# Editing a minibinder against a Solidesulfovibrio TOBE domain

The binder covers a patch of the target where nonpolar side chains, many of them on strands, lie beside hydroxyl groups, exposed backbone and a few charged residues. The target is a TOBE domain-containing protein from Solidesulfovibrio, possibly a single domain of it, and the binder is a helical design of 73 residues.

Target sequence: MPASARNAFFGQVTHVRRGTLLTEVSLRAQGGLSLASVITTESFESLLLSEGAAVTALIKPPEVLVGRENGGLHTSARNNFKGRVTSLRSDGVAVEVMGKLDGGTPMCALITAKSLTSLEIKENDEVSFFFKAVNVILSAS

Starting binder: GTDFTKISKDDLVLIAEVLANEVYNGNPKQKRLALQSPLGREIAAVDDFEKVSKDDLILAIKFMYAIKRLAAQ

Computed backbone of the complex, before any changes:
């Protein structure tokens, strides 16, 4: 399977900031999550999105970062969500960190084994999953 | 068209990052078409667009828009 398209957030557009070349789209997703995406204005126009429209947000696991920072928000990462690690799968070099966000939404990050060890991440740990708005893809539902 | 030479390098970096995400992570047809080109493979391998020259950023951006248009036909 390509189960690798794992980070999908289903929601509705809440705000659009349209620029000449880039457009920022804010959305409210299931589980009460507020996300932001930056896409090209060309893509935004082709999606025919407006406030209230159904939208899916997608983020690849390698673009998701995992951290333990309490209260710290990385300034370049508009999307930061608390969750709990549900499983870890390692091939010795890379580790899939599977989690469940507050509200129940599943989340997957792909990090190095060195990062896992350095952060001391274990099953059932509370962690933050965060990712940049520029790394979020939108699809019209 | 857009005259990318009039856009700051910082803004070109953002545009390139967003385009690369759309082409290489958001659309299988666009990714396949891009990887058929040596330039598309070079762009796929960029770790940090901030380290790419302004001229090369413009080239990459034009290429990626061309891929998106080709994929839409």
């Amino acid at each position: 399977m390509p189960a690798s398209a794992r980070n999908a957030f289903f929601g509705q557009v809440t705000h659009v900031r349209r620029g000449t070349l880039l457009t920022e789209v804010s959305l409210r997703a299931q589980g009460g999550l507020s996300l932001a995406s930056v896409i090209t204005t060309e893509s935004f126009e082709s999606l025919l999105l407006s406030e209230g429209a159904a939208v899916t947000a997608l983020i690849k696991p390698p673009e998701v970062l995992v951290g333990r920072e309490n209260g710290g928000l990385h300034t370049s990462a508009r999307n930061n969500f608390k969750g709990r690690v549900t499983s870890l799968r390692s091939d010795g070099v890379a580790v899939e960190v599977m989690g469940k966000l507050d509200g129940g939404t599943p989340m997957c990050a792909l990090i190095t084994a060195k990062s896992l060890t350095s952060l001391e991440i274990k099953e059932n740990d509370e962690v933050s999953f965060f990712f940049k708005a520029v790394n979020v893809i939108l699809s019209a539902s | 068209g857009t005259d990318f030479t009039k856009i700051s390098k910082d803004d070109l970096v953002l545009i390139a990052e967003v385009l690369a995400n759309e082409v290489y992570n958001g659309n299988p047809k666009q990714k396949r078409l891009a990887l058929q080109s040596p330039l598309g493979r070079e762009i796929a391998a960029v770790d940090d667009f901030e380290k790419v020259s302004k001229d090369d950023l413009i080239l990459a951006i034009k290429f990626m828009y061309a891929i998106k248009r080709l994929a839409a036909q």

Every structure and every effect on binding described here is computed rather than measured.

At the start, binder helix 1 supplies most of the interface. Its I15, V18 and L19 cover target L21, L22, V38, I39, T40 and V134, while its N21, E22 and N25 form hydrogen bonds. From helix 4, binder Y65 and K68 reach target E42 and S43. Each variant is built on the best design so far, the incumbent, and compared with it.

## A20→S

A20→S leaves predicted binding about the same, and the starting design remains the incumbent. Although the position is in helix 1, neither alanine nor serine keeps steady contact with the target, so the added hydroxyl has no evident partner there.

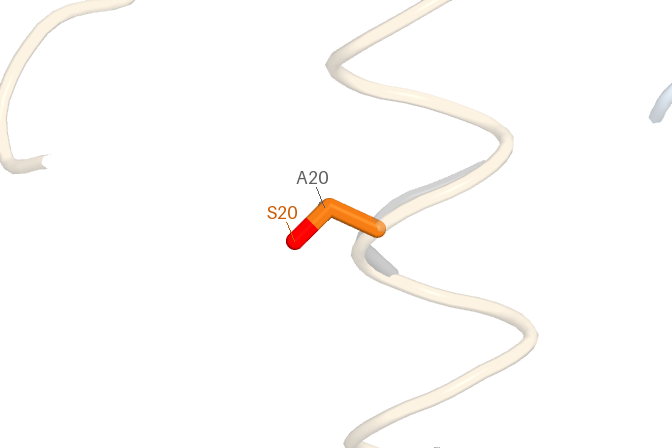
Binder A20→S, with the old side chain gray and the new one orange; target residues, blue in close-ups, are too distant to appear here. Dashes in these pictures mark polar contacts in a single prediction; the text goes by what most predictions agree on, which may be fewer bonds.

## E17→H

E17→H is computed to be favorable and enters the incumbent. The glutamate in helix 1 only grazes target V134, whereas histidine rests against it and hydrogen-bonds to target N135. A ring with polar nitrogens plausibly suits this mixed surface better than a carboxylate does.

Nearby contacts also shift. Binder L14 gains contact with target V134, binder V18 loses target T40, and binder N21 gives up its hydrogen bond to the V134 backbone and its packing against N135.

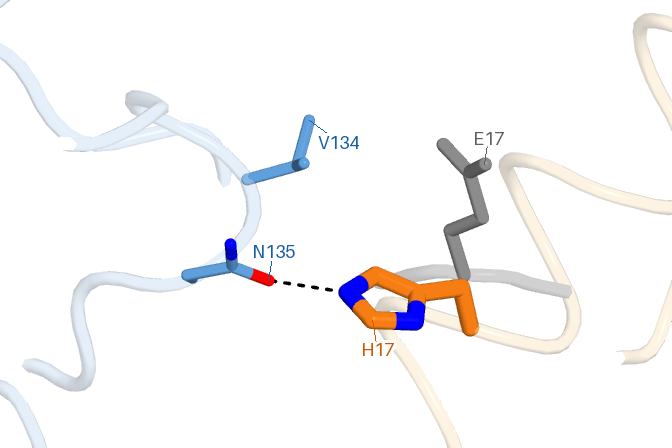
Binder E17→H beside target V134 and N135.

## K68→E

With K68→E, the design is far less likely to bind, by the model, and the edit is dropped. The lysine in helix 4 hydrogen-bonds to target S43. The variant cannot be placed reliably on the target, so its contacts are unknown, but repulsion between the new glutamate and target E42 is a reasonable inference.

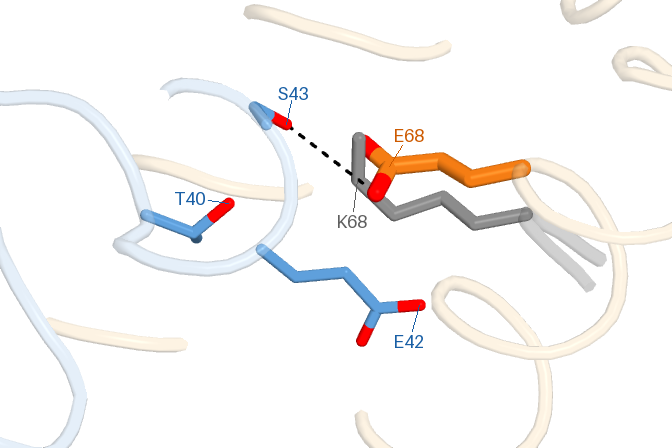
Binder K68→E with target T40, E42 and S43.

## I7→F, H17→S, N21→D and E22→N

Together, I7→F, H17→S, N21→D and E22→N rank far worse, and none is kept. In the incumbent, loop residue I7 only brushes target L21, but the others are well engaged along helix 1. H17 meets target V134 and N135, N21 bonds to the target N135 backbone and touches I137, and E22 bonds to target T40 and S43. The variant yields no dependable complex, and this result alone cannot assign the loss to any one edit.

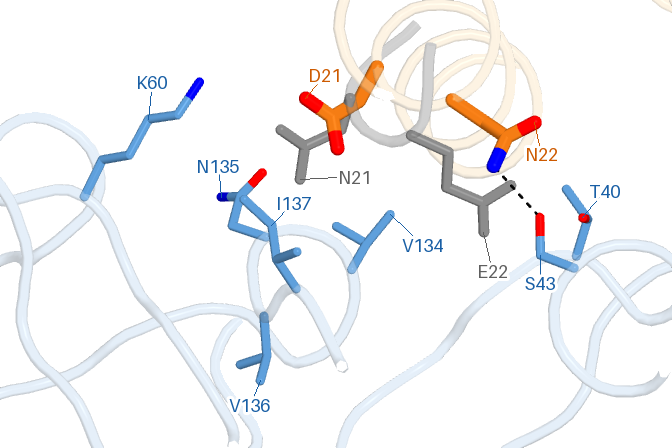
Binder E22→N and N21→D among target T40, S43, K60, V134, N135 and I137.

## E22→N

On its own, E22→N is predicted to weaken binding greatly, so the incumbent stands. Binder E22 lies against target T40 and hydrogen-bonds to its backbone, its side chain and S43. Asparagine is shorter and neutral, and probably cannot reproduce that arrangement, although its placement is too uncertain to show this. The edit could account for the preceding loss, without showing the other edits there to be harmless.

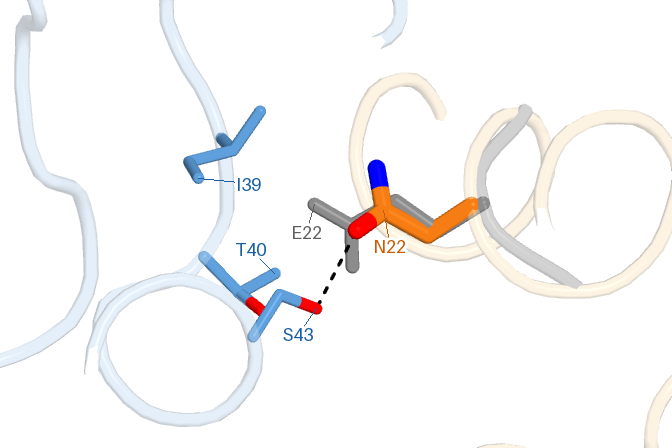
Binder E22→N near target I39, T40 and S43.

## Q36→E

The Q36→E variant ranks level with the incumbent and is not carried forward. Neither residue at this helix 2 position has a lasting target contact, which may be why the extra negative charge matters little.

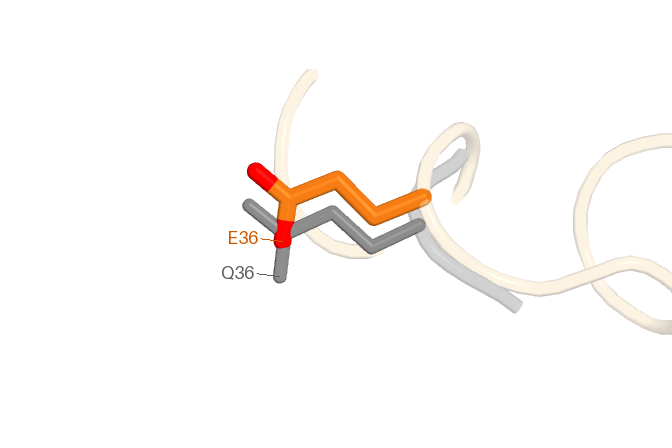
Binder Q36→E, with no target residue near enough to draw.

## I15→L

I15→L is predicted to strengthen binding, and this variant becomes the incumbent. Both isomers sit in helix 1 against target L21 and L22. Leucine branches farther from the backbone and generally favors helices more, so fit or helix stability may improve, but the contacts do not explain the gain. The variant also brings binder E22 close to the like charge of target E42.

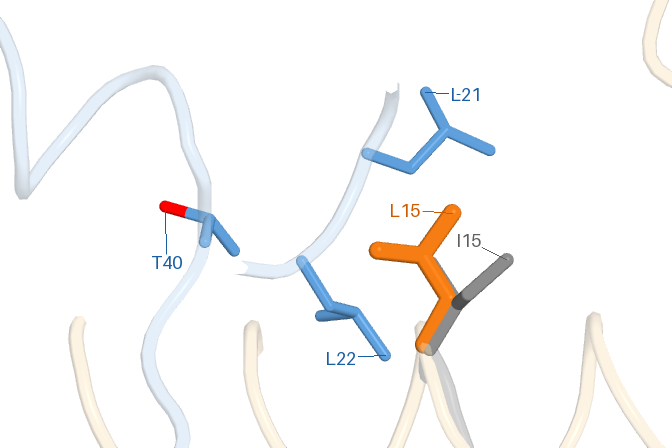
Binder I15→L with target L21, L22 and T40.

## T2→I, N25→Y, L59→K and A60→Y

The combination of T2→I, N25→Y, L59→K and A60→Y ranks better, and all four edits pass into the incumbent. At loop position 2, isoleucine settles against target L21, which threonine scarcely reaches. In helix 1, Y25 keeps the contact with target K60 but loses the backbone hydrogen bond that N25 makes with target R6. Positions 59 and 60 in helix 4 have no steady target contact before or after.

Binder N21 also moves its hydrogen bond from the backbone of target N135 to that of V134. Better nonpolar cover of L21 is a possible contribution, but no edit is isolated, so the credit belongs to the set.

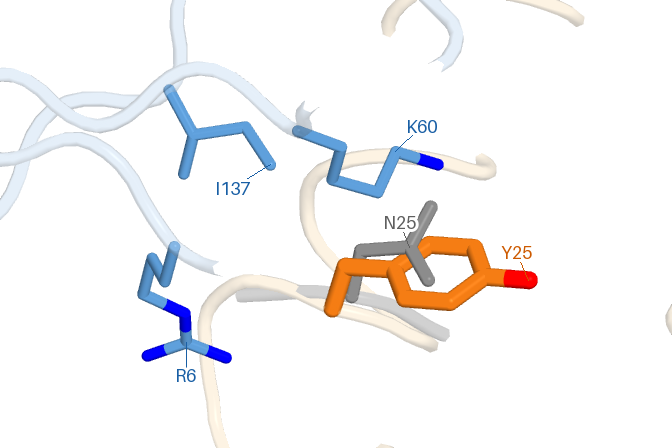
Binder N25→Y with target R6, K60 and I137.

## H17→L

By the model, H17→L makes binding about as likely as before, and histidine stays. Leucine keeps the contact with target V134 but cannot hydrogen-bond to N135. This suggests that covering V134 is the more useful role of position 17, or that leucine's nonpolar contact makes up for the missing bond.

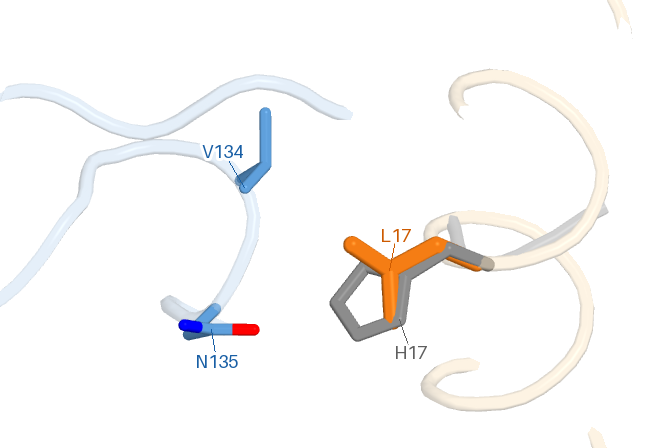
Binder H17→L next to target V134 and N135.

## Y25→F

Y25→F is computed to be roughly neutral, leaving tyrosine in the incumbent. Phenylalanine still lies against target K60 and also touches target I137. The tyrosine hydroxyl appears dispensable, and the added contact brings no clear benefit.

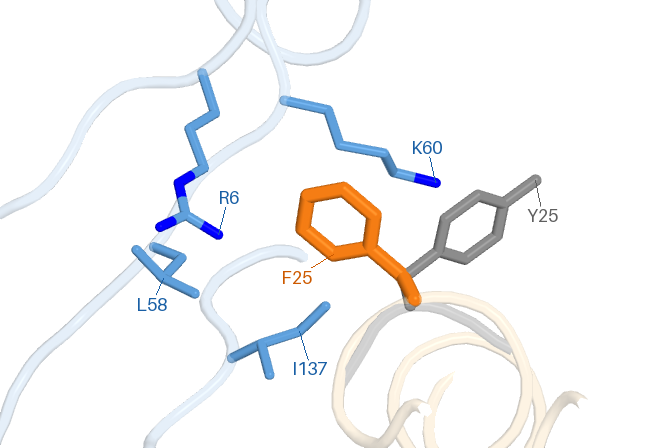
Binder Y25→F among target R6, L58, K60 and I137.

## E22→R

E22→R ranks far worse and is discarded. The glutamate's hydrogen bonds to target T40 and S43 disappear, and arginine bonds instead to the backbone of target L138. A positive charge might look attractive with target E42 nearby, but arginine is a long hydrogen-bond donor, and this site seems to call for an acceptor.

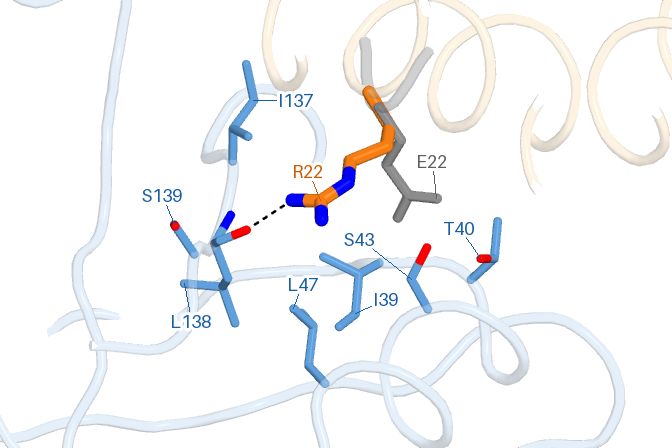
Binder E22→R with target residues including T40, S43 and L138.

## Y25→H

Predicted binding hardly moves with Y25→H, so the incumbent is unchanged. Histidine stays against target K60, adds a hydrogen bond to it and restores the backbone hydrogen bond with target R6. Such bonds may gain little when they replace similar bonds to water.

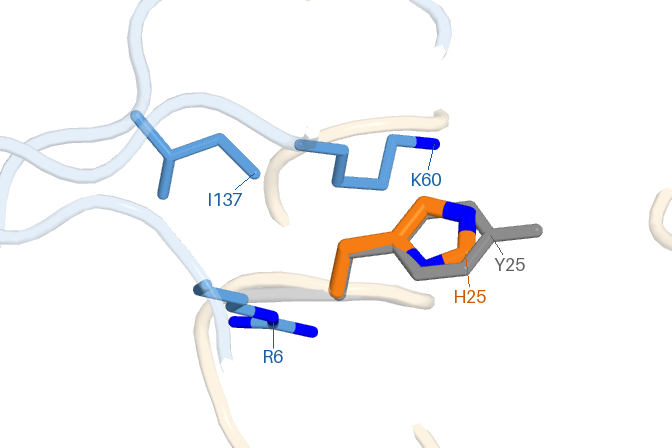
Binder Y25→H beside target R6, K60 and I137.

## E22→N on the current incumbent

Made in the current incumbent, E22→N is again computed to be strongly unfavorable, and glutamate is retained. This time the contacts can be read: asparagine keeps a hydrogen bond to target S43 but loses the hold on T40. Removing the negative charge near target E42 apparently does not compensate.

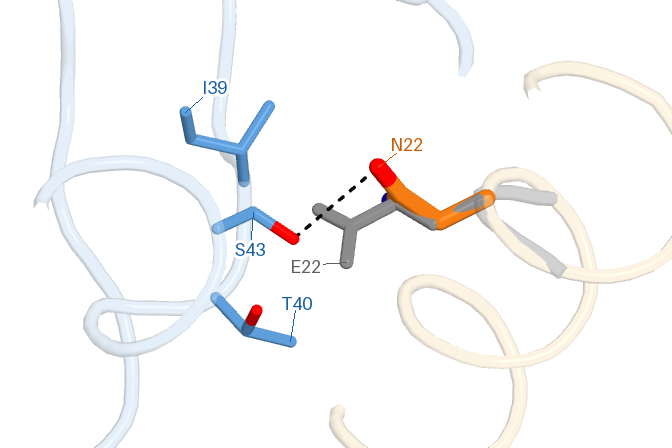
Binder E22→N alongside target I39, T40 and S43.

## E22→H

The model makes the E22→H variant much less likely to bind, and it is set aside. Histidine leans on target I39 and forms none of the glutamate's bonds to T40 or S43. Asparagine, arginine and histidine all lose T40, which points to that interaction as the likely reason glutamate is preferred.

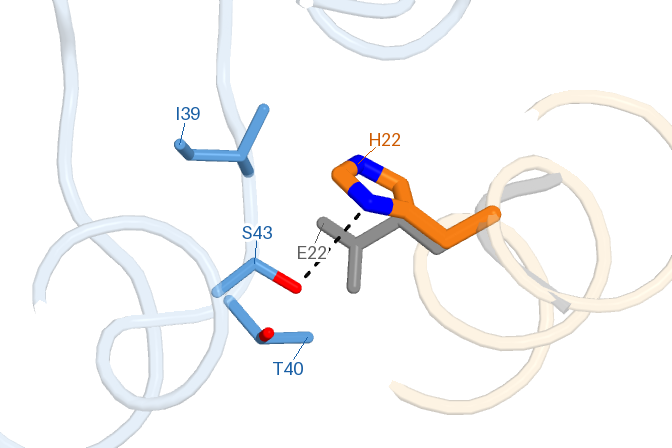
Binder E22→H with target I39, T40 and S43.

## V18→W

V18→W is predicted to weaken binding sharply, so valine remains. From helix 1, binder V18 nestles among target L22, V38, I39 and V134. No trustworthy arrangement emerges with tryptophan. Its large ring system probably cannot fit the same space without pushing the helix away.

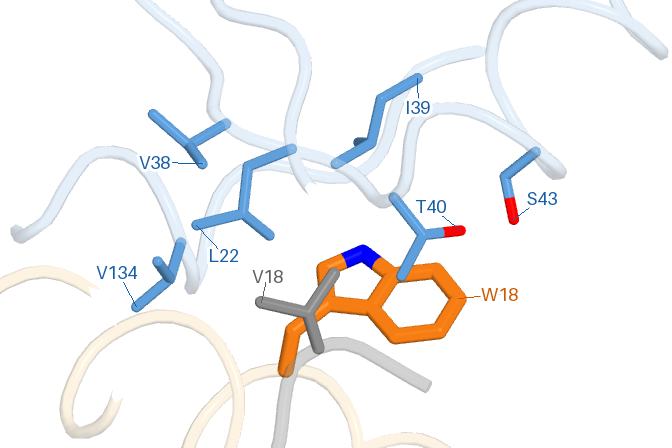
Binder V18→W amid target L22, V38, I39, T40, S43 and V134.

## K68→Q

K68→Q ranks worse, and the incumbent keeps lysine. In the incumbent, K68 lies against target E42, forms a salt bridge with it and hydrogen-bonds to S43. Glutamine preserves only the bond to S43.

Elsewhere, binder R69 forms a salt bridge with target E42, binder Y65 touches that residue, and binder E22 is no longer close to it. Binder N21 also gains a hydrogen bond to target K60. These adjustments do not recover the loss. A plain loss with neutral glutamine and a large one with glutamate suggest that position 68 benefits from positive charge.

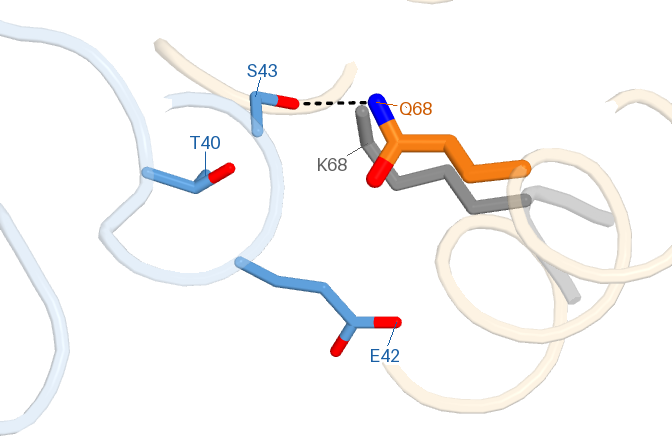
Binder K68→Q near target T40, E42 and S43.

## The design with T2→I, I15→L, E17→H, N25→Y, L59→K and A60→Y

The best design overall carries these six edits. It ranks far better than the start, and its interface is predicted with confidence.

Final binder: GIDFTKISKDDLVLLAHVLANEVYYGNPKQKRLALQSPLGREIAAVDDFEKVSKDDLIKYIKFMYAIKRLAAQ

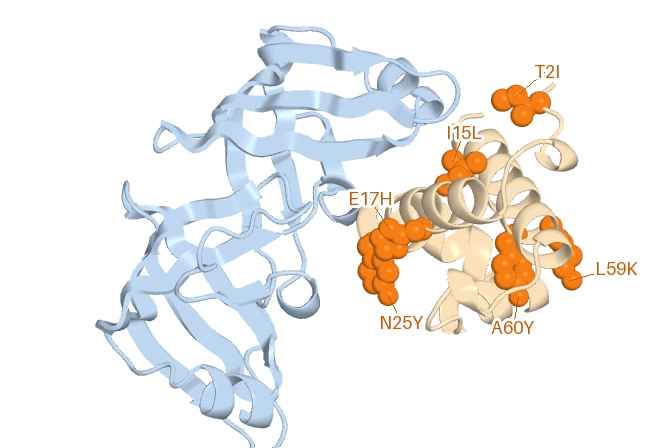
The whole final complex, with the target pale blue, the binder pale orange and side chains that differ from the start as orange spheres.

## What this target wants from a binder

The predictions favor a helix that lays modestly sized nonpolar side chains across the target's hydrophobic patch. Binder V18 sits among target L22, V38, I39 and V134, flanked by binder L14, L15 and L19, with leucine preferred to isoleucine at position 15. Histidine or leucine at position 17 serves to cover target V134. Binder I2 and N21 extend the modelled interface, though their separate contributions are untested.

Among the polar contacts, the predictions favor glutamate at binder position 22, bonded to target T40 and S43, and lysine at position 68, facing target E42 and S43. Position 25, against target K60, accepts tyrosine, phenylalanine or histidine about equally, and the edits away from the target at positions 20 and 36 make little difference. The changes to avoid, by the model, are replacing E22, putting a residue as bulky as tryptophan at position 18, and removing or reversing the positive charge at position 68.